# Antibody Fv variants against a bacterial anti-sigma factor antagonist

The target, a bacterial anti-sigma factor antagonist: MSVKANVRNDEETIEIEVSGRFDFNVHREFREAYENIDQKIEHPKYIINLGGTDYMDSSALGMLLLLREYAGGNGANIAITKCREEIKEILNISNFHLLFNVESVTH

The starting Fv, with heavy (HC) and light (LC) chains each numbered sequentially: VH: EVQLVQSGAEVKKPGSSVKVSCKASGGSSIGYGISWVRQAPGQGLEWMGVIVPEFDRTNYAQKFQGRVTITADESTSTAYMELSSLRSEDTAVYYCAREDFVLFVLDSWGQGTLVTVSS VL: NFMLTQPHSVSESPGKTVTISCTRSSGPINFDPVQWYQQRPGSAPTTVIYEHTERFSGVPDRFSGSIDSSSNSASLTISGLKTEDEADYYCQSAELVQMYLVFGGGTKLTVL

Modelled complex:
Amino acid sequence: MSVKANVRNDEETIEIEVSGRFDFNVHREFREAYENIDQKIEHPKYIINLGGTDYMDSSALGMLLLLREYAGGNGANIAITKCREEIKEILNISNFHLLFNVESVTH
Amino acid sequence: EVQLVQSGAEVKKPGSSVKVSCKASGGSSIGYGISWVRQAPGQGLEWMGVIVPEFDRTNYAQKFQGRVTITADESTSTAYMELSSLRSEDTAVYYCAREDFVLFVLDSWGQGTLVTVSS
Amino acid sequence: NFMLTQPHSVSESPGKTVTISCTRSSGPINFDPVQWYQQRPGSAPTTVIYEHTERFSGVPDRFSGSIDSSSNSASLTISGLKTEDEADYYCQSAELVQMYLVFGGGTKLTVL
């Protein structure tokens, strides 16, 4: 499917990869990705890898906010990585850099 | 599919408090909050705040911060909104509504509770 | 914070098409969701449109939503207007980072 989750080699970081469209159609898959895997790790770091994401809408922003609440709200440690320029622009205009560590991408 | 049933109308004096209940039945609570919206006579809709019981999270509109308290009792599937220091301009119909927390849409509304504040 | 501005009232004849606008005061209209609600006198609101363009369950296809980035506005369009469409209509969006809802002032639709 379009959402994959893995524990990284440090066994403290959960990487969630979203490929193709990041919209409401993947909301269950996205939620299951972090709920099913994080029970092994007490306070995981999350990496949301959007390198394969070519479309993102407001529902995706809502899904990221829901993950942040799940991961501890203000205490959550979530990075968003590998964004294409269009996706990075959406995140910046929506002020998501205030809530998430939005990594720079060089193309 | 989900139904929201609110407590009955109330008449209150200025300076007092009111607590309105909102019982949810049917539907799933996962991924949803309960928002409160009021409407003064002849006026528009005004958002007051939300509770998301799954995460024990509340958020209030700036205008009501300090006067409104929104709570939930998960064992009875009931949310409550308490507004204190009532004034005549708080006379309104108070609605609860189920909020989809991903879409921020109110997809089911309670019937409304008229609160009248008069001397 | 931002505001959503709607015309106070609109009117049109049965069978015609009406468009109700919802203009956002700051920030782009297309990054936050826009919903539309119908409220008949004495009743609770009901959901018509969510996520800019999606019709809520049971809503006839003569109701449609759109956005226009150049005017920074959303629109509710009702074609084939019926007398039962007389109601107040509210747009609503959200401030995602603060997670709170913003309503427009409402538009009274009269079908004459």

All structures and binding effects described here are computed predictions, not measurements.

1. The first mutant changes P to H at LC position 33, in CDR-L1, where the proline grazes target S58. The predicted outcome for binding is a decline, so the starting design remains the running best. The mutant cannot be placed on the target with confidence. Histidine may be too bulky here, or the loop may depend on proline's rigid backbone.

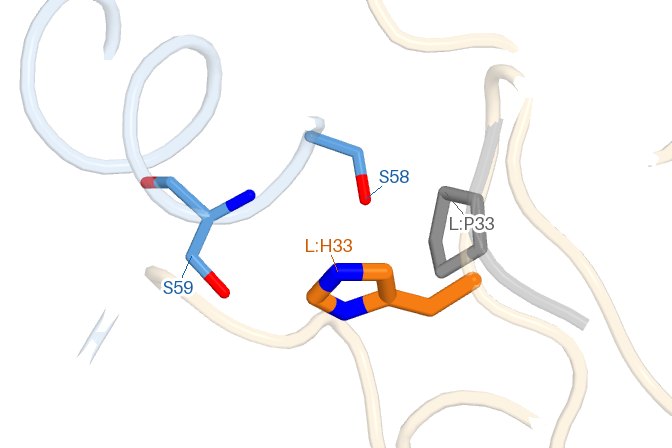
P to H at LC position 33 with target S58 and S59; close-ups show the old side chain in gray, the new one in orange and target residues in blue. Each close-up shows one of several predicted models, with close polar atoms joined by dashes; the text goes by what most predictions agree on, which may be fewer bonds.

2. G becomes Y at HC position 31, in CDR-H1, where the glycine lightly touches target R31. With tyrosine in place, the binder is predicted to underperform the running best, and glycine stays. No reliable complex emerges. Possibly the ring has no room, or the loop needs a backbone shape that glycine adopts more easily.

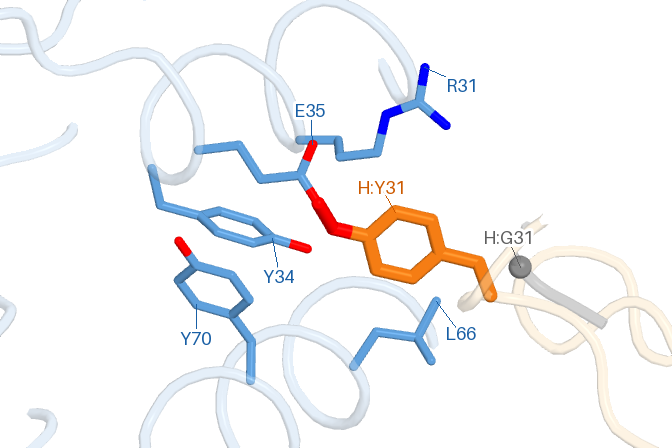
G to Y at HC position 31, with target R31, Y34, E35, L66 and Y70.

3. D becomes S at LC position 32, a CDR-L1 site with no consistent target contact. Computed against the running best, the outcome is strongly positive for binding, and the mutation is carried forward. The serine only brushes target S58, but CDR-H3 gains packing: HC F101 against target L65, and HC V102 against target L66. Removing a negative charge near a surface that includes target D57 may let the loops settle closer.

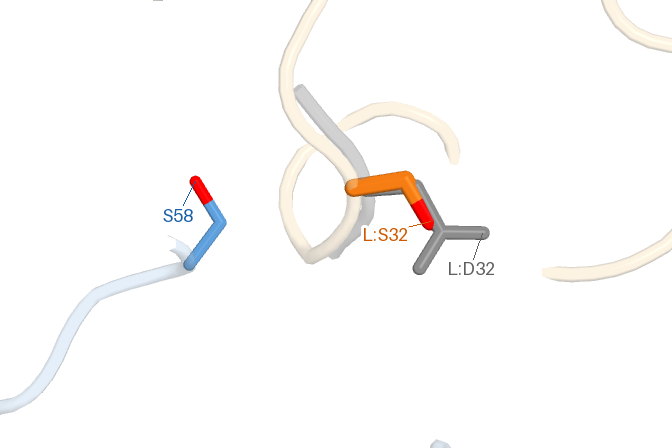
D to S at LC position 32, with target S58.

4. F becomes L at HC position 104, in CDR-H3, where the ring rests against target L65. The predicted result is a decline in binding, so phenylalanine is kept. The binder docks differently, leaving the leucine in faint contact with target S58. Leucine is also hydrophobic, which suggests that the ring's size or flat shape helps hold the original arrangement.

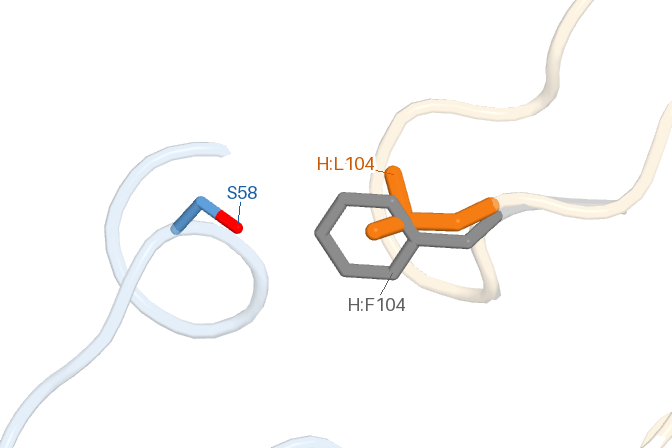
F to L at HC position 104, with target S58 and the old binder laid onto the new pose.

5. F becomes D at HC position 104, replacing the same ring on target L65 with a short acid. This binder is predicted to fall far below the running best and is set aside. The aspartate finds no lasting contact, and although LC P33 now packs against target S58, LC L96 loses target F96. A charged group is probably a poor substitute for nonpolar cover over a leucine.

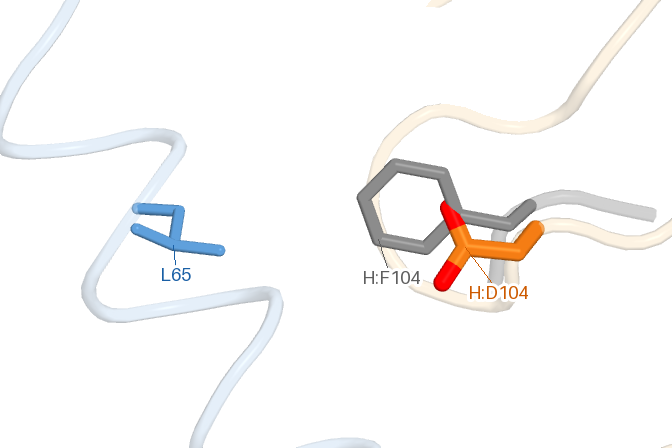
F to D at HC position 104, with target L65.

6. F becomes Y at LC position 31, where the CDR-L1 ring lies on target I90 and I93. The computed comparison with the running best is positive for binding, and tyrosine is adopted. It lies on the same two helical isoleucines, so the contacts do not explain the gain. The hydroxyl may suit a partly exposed edge while the ring preserves the packing.

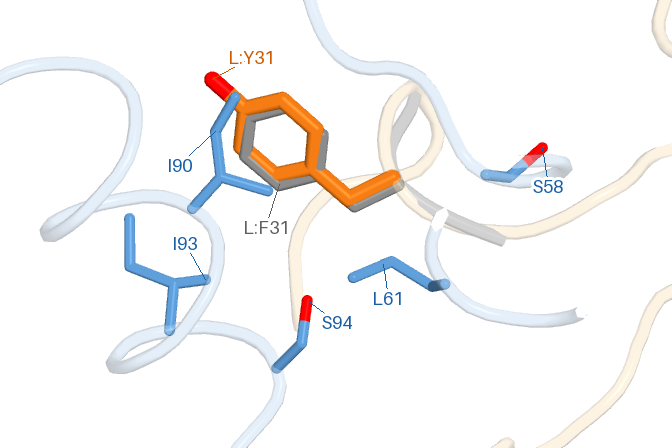
F to Y at LC position 31, with target S58, L61, I90, I93 and S94.

7. V becomes L at HC position 52, in CDR-H2, where the valine has no stable contact with the target. Predicted binding declines, and valine is retained. The leucine reaches target E69, but HC F55 loses target L66, HC F101 loses target L65, and LC Y31 loses target I90. The longer side chain seems to act as a wedge, gaining a local contact at the cost of hydrophobic packing elsewhere.

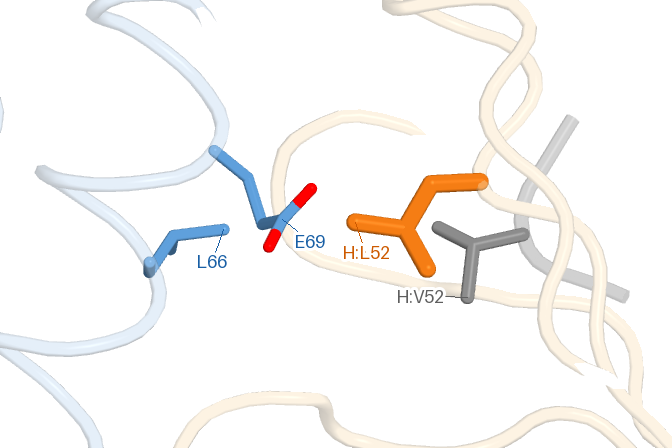
V to L at HC position 52, with target L66 and E69.

8. F becomes M at HC position 101, where the CDR-H3 ring contacts target L65, L66 and E69. With methionine in place, the binder is expected to underperform the running best, which stands. Methionine only skims target G62 and L66. HC V102 also loses target L66, and LC E51 loses a hydrogen bond to target S58. A flexible, unbranched chain may sit less firmly on this helix.

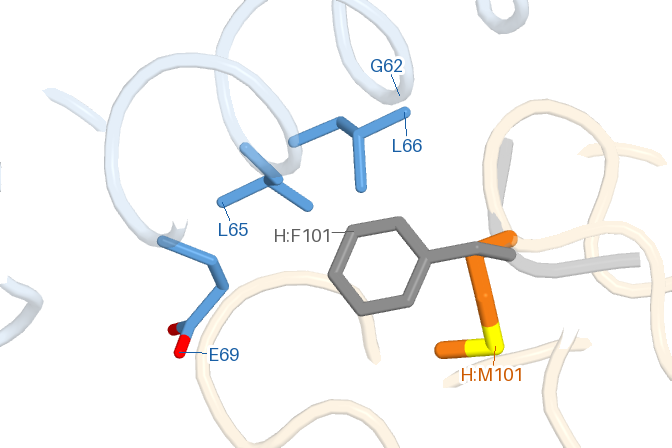
F to M at HC position 101, with target G62, L65, L66 and E69.

9. V becomes L at HC position 102, a CDR-H3 residue nestled among target F24, H27, S59, G62, M63 and L66. Against the running best, the computed outcome is strongly negative for binding, and valine stays. The mutant has no dependable docking from which to read contacts. Valine likely fits the hollow over target G62 closely, leaving little tolerance for a longer, differently branched side chain.

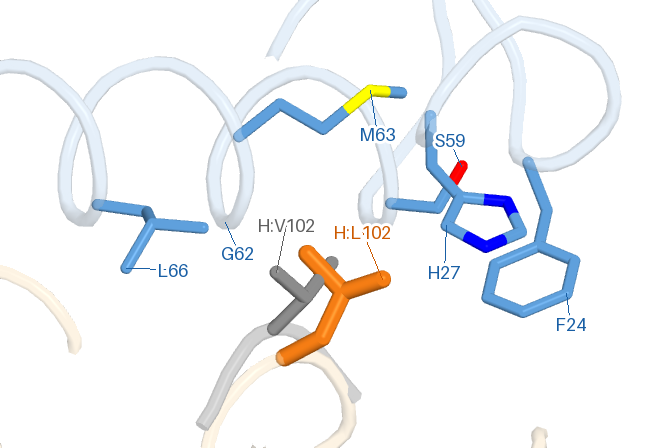
V to L at HC position 102, with target F24, H27, S59, G62, M63 and L66.

10. P becomes L at LC position 33, putting an aliphatic side chain where proline just reaches target S58. The predicted outcome is a steep decline in binding, and the mutation is dropped. As with histidine, the binder's placement is uncertain. Both replacements add bulk and release proline's backbone constraint, and either effect could be responsible.

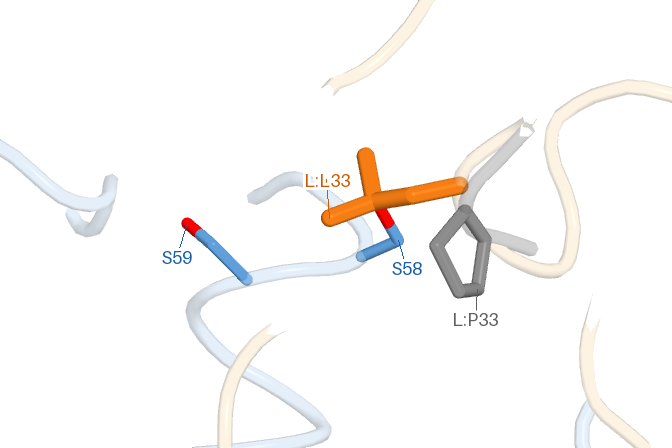
P to L at LC position 33, with target S58 and S59 and the mutant laid onto the earlier design's pose.

11. F becomes N at HC position 55, where the CDR-H2 ring sits against target L66, E69 and Y70. With asparagine there, the binder is predicted to trail the running best, so phenylalanine remains. The binding orientation changes, and the asparagine ends up grazing target S94. A small amide probably cannot replace the broad nonpolar surface that seats this loop on the helix.

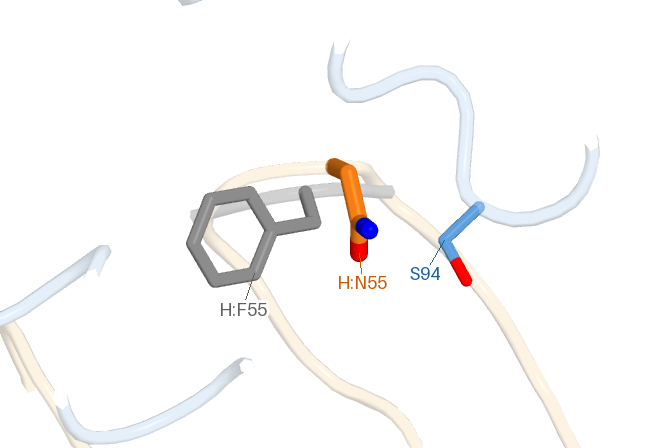
F to N at HC position 55, with target S94 and the old binder laid onto the new pose.

12. F becomes L at HC position 101, replacing the ring that meets target L65, L66 and E69. Computed against the running best, the effect on binding is positive, and leucine is carried forward. It packs only against target L66, while LC L96 gains contact with target L65. Compact and branched, leucine may sit more firmly than methionine and leave its neighbors more room than phenylalanine does.

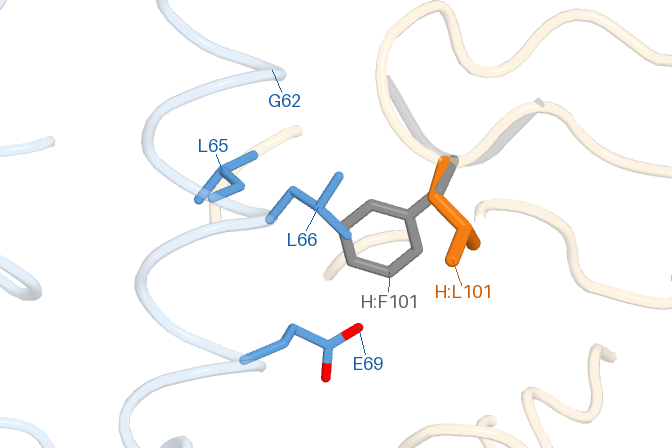
F to L at HC position 101, with target G62, L65, L66 and E69.

13. F becomes Y at HC position 55, adding a hydroxyl to the ring on target L66, E69 and Y70. The prediction is a large decline in binding, and the running best is unchanged. Tyrosine keeps target E69 and Y70 but loses L66, and LC E51 loses hydrogen bonds to target S58 and the backbone of target S59. Accommodating the hydroxyl may shift the whole binder. Together with asparagine, this points to a preference for a wholly nonpolar ring.

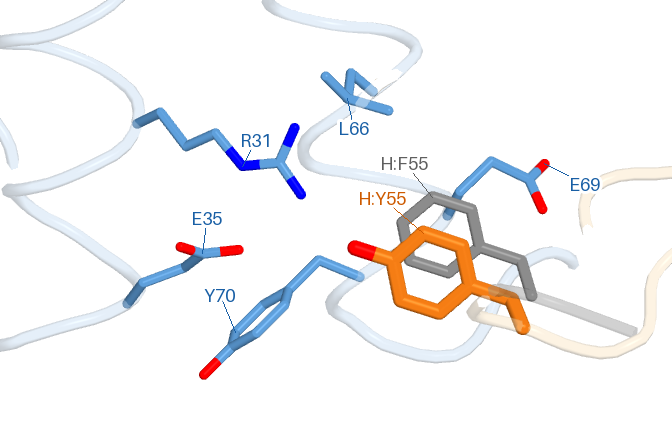
F to Y at HC position 55, with target R31, E35, L66, E69 and Y70.

14. N becomes R at LC position 30, a CDR-L1 residue without a persistent target contact. With arginine in place, the binder is predicted to outperform the running best, and it takes over that role. The arginine makes only glancing contact with target S58, too little to explain the gain. Its positive charge might ease repulsion between LC E51 and target D57.

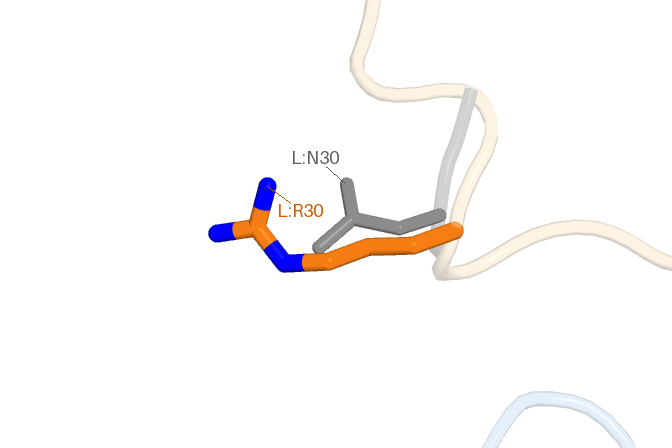
N to R at LC position 30, with no target residue close enough to be drawn.

15. V becomes N at HC position 102, where the valine now packs against target F24, G62, M63 and L66. The computed outcome is sharply negative for binding relative to the running best, and valine is kept. Asparagine touches those residues, plus target H27 and S59, only loosely, while LC M99 gains packing on target E69. Burying an amide here is probably costly. Given the leucine result, the site appears to need both valine's shape and its nonpolar character.

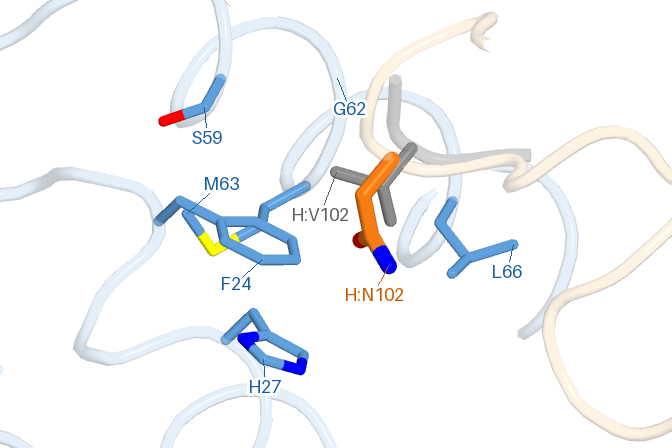
V to N at HC position 102, with target F24, H27, S59, G62, M63 and L66.

16. P becomes L at LC position 33 again, now in a binder carrying HC L101 and LC R30, with the proline still brushing target S58. The predicted outcome is a large decline in binding, and proline stays. This time the leucine is seen packing against target S58 and S59, while LC E51 loses its hydrogen bond to S58. The added bulk may disrupt a polar contact worth more than the new packing.

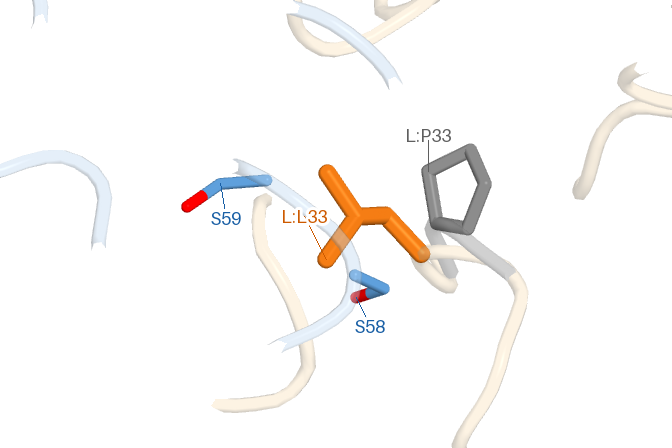
P to L at LC position 33, with target S58 and S59.

17. I becomes R at HC position 30, in CDR-H1, where the isoleucine makes slight contact with target R31. With this mutation, the binder roughly matches the running best in predicted binding, and isoleucine is retained. The arginine forms a salt bridge with target E35 and packs against target R31, bringing two positive charges together. Attraction and repulsion plausibly cancel.

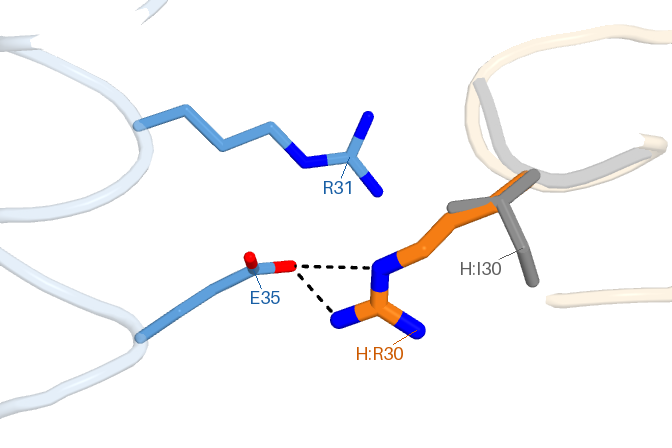
I to R at HC position 30, with target R31 and E35.

18. P becomes F at LC position 28, where the CDR-L1 proline rests on target I93. Computed against the running best, the outcome is essentially flat for binding, and the mutation is not kept. Phenylalanine rests on the same isoleucine and finds no new partner, so its extra surface probably goes unused.

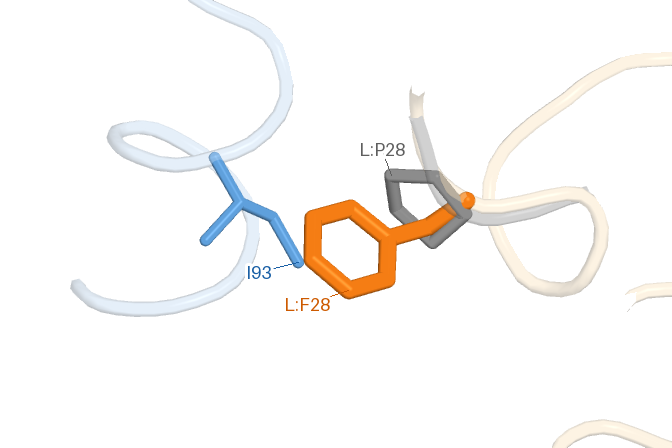
P to F at LC position 28, with target I93.

The best design overall combines N to R at LC position 30, F to Y at LC position 31, D to S at LC position 32 and F to L at HC position 101. It is predicted to bind far better than the start, with a confidently modelled interface.

Its sequence: VH: EVQLVQSGAEVKKPGSSVKVSCKASGGSSIGYGISWVRQAPGQGLEWMGVIVPEFDRTNYAQKFQGRVTITADESTSTAYMELSSLRSEDTAVYYCAREDLVLFVLDSWGQGTLVTVSS VL: NFMLTQPHSVSESPGKTVTISCTRSSGPIRYSPVQWYQQRPGSAPTTVIYEHTERFSGVPDRFSGSIDSSSNSASLTISGLKTEDEADYYCQSAELVQMYLVFGGGTKLTVL

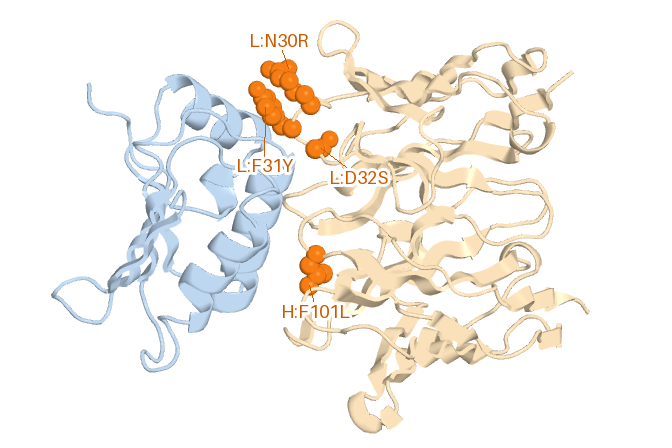
The whole final complex, with the target in pale blue, the binder in pale orange and side chains that differ from the start as orange spheres.

The predictions favor closely fitted nonpolar side chains against the target helix bearing G62, M63, L65 and L66. Valine is preferred at HC 102, among target F24, G62, M63 and L66. Phenylalanine is preferred at HC 104, on target L65, and at HC 55, on target L66, E69 and Y70. At HC 101, leucine ranks above phenylalanine, and methionine below it. HC L103, LC L96 and LC V97 extend the packing, while HC E54 and HC R57 form salt bridges with target R31 and E69 respectively, though no mutant tests these positions.

In CDR-L1, the predictions favor arginine at LC 30, tyrosine at LC 31 against target I90, proline at LC 33 and, with the largest gain, neutral serine in place of aspartate at LC 32. The hydrogen bond from LC E51 to target S58 appears worth preserving. The changes to avoid are added bulk at HC 31, HC 52, HC 102 or LC 33, and polar or charged groups at HC 55, HC 102 or HC 104. Arginine at HC 30 and phenylalanine at LC 28 are tolerated but bring no predicted benefit.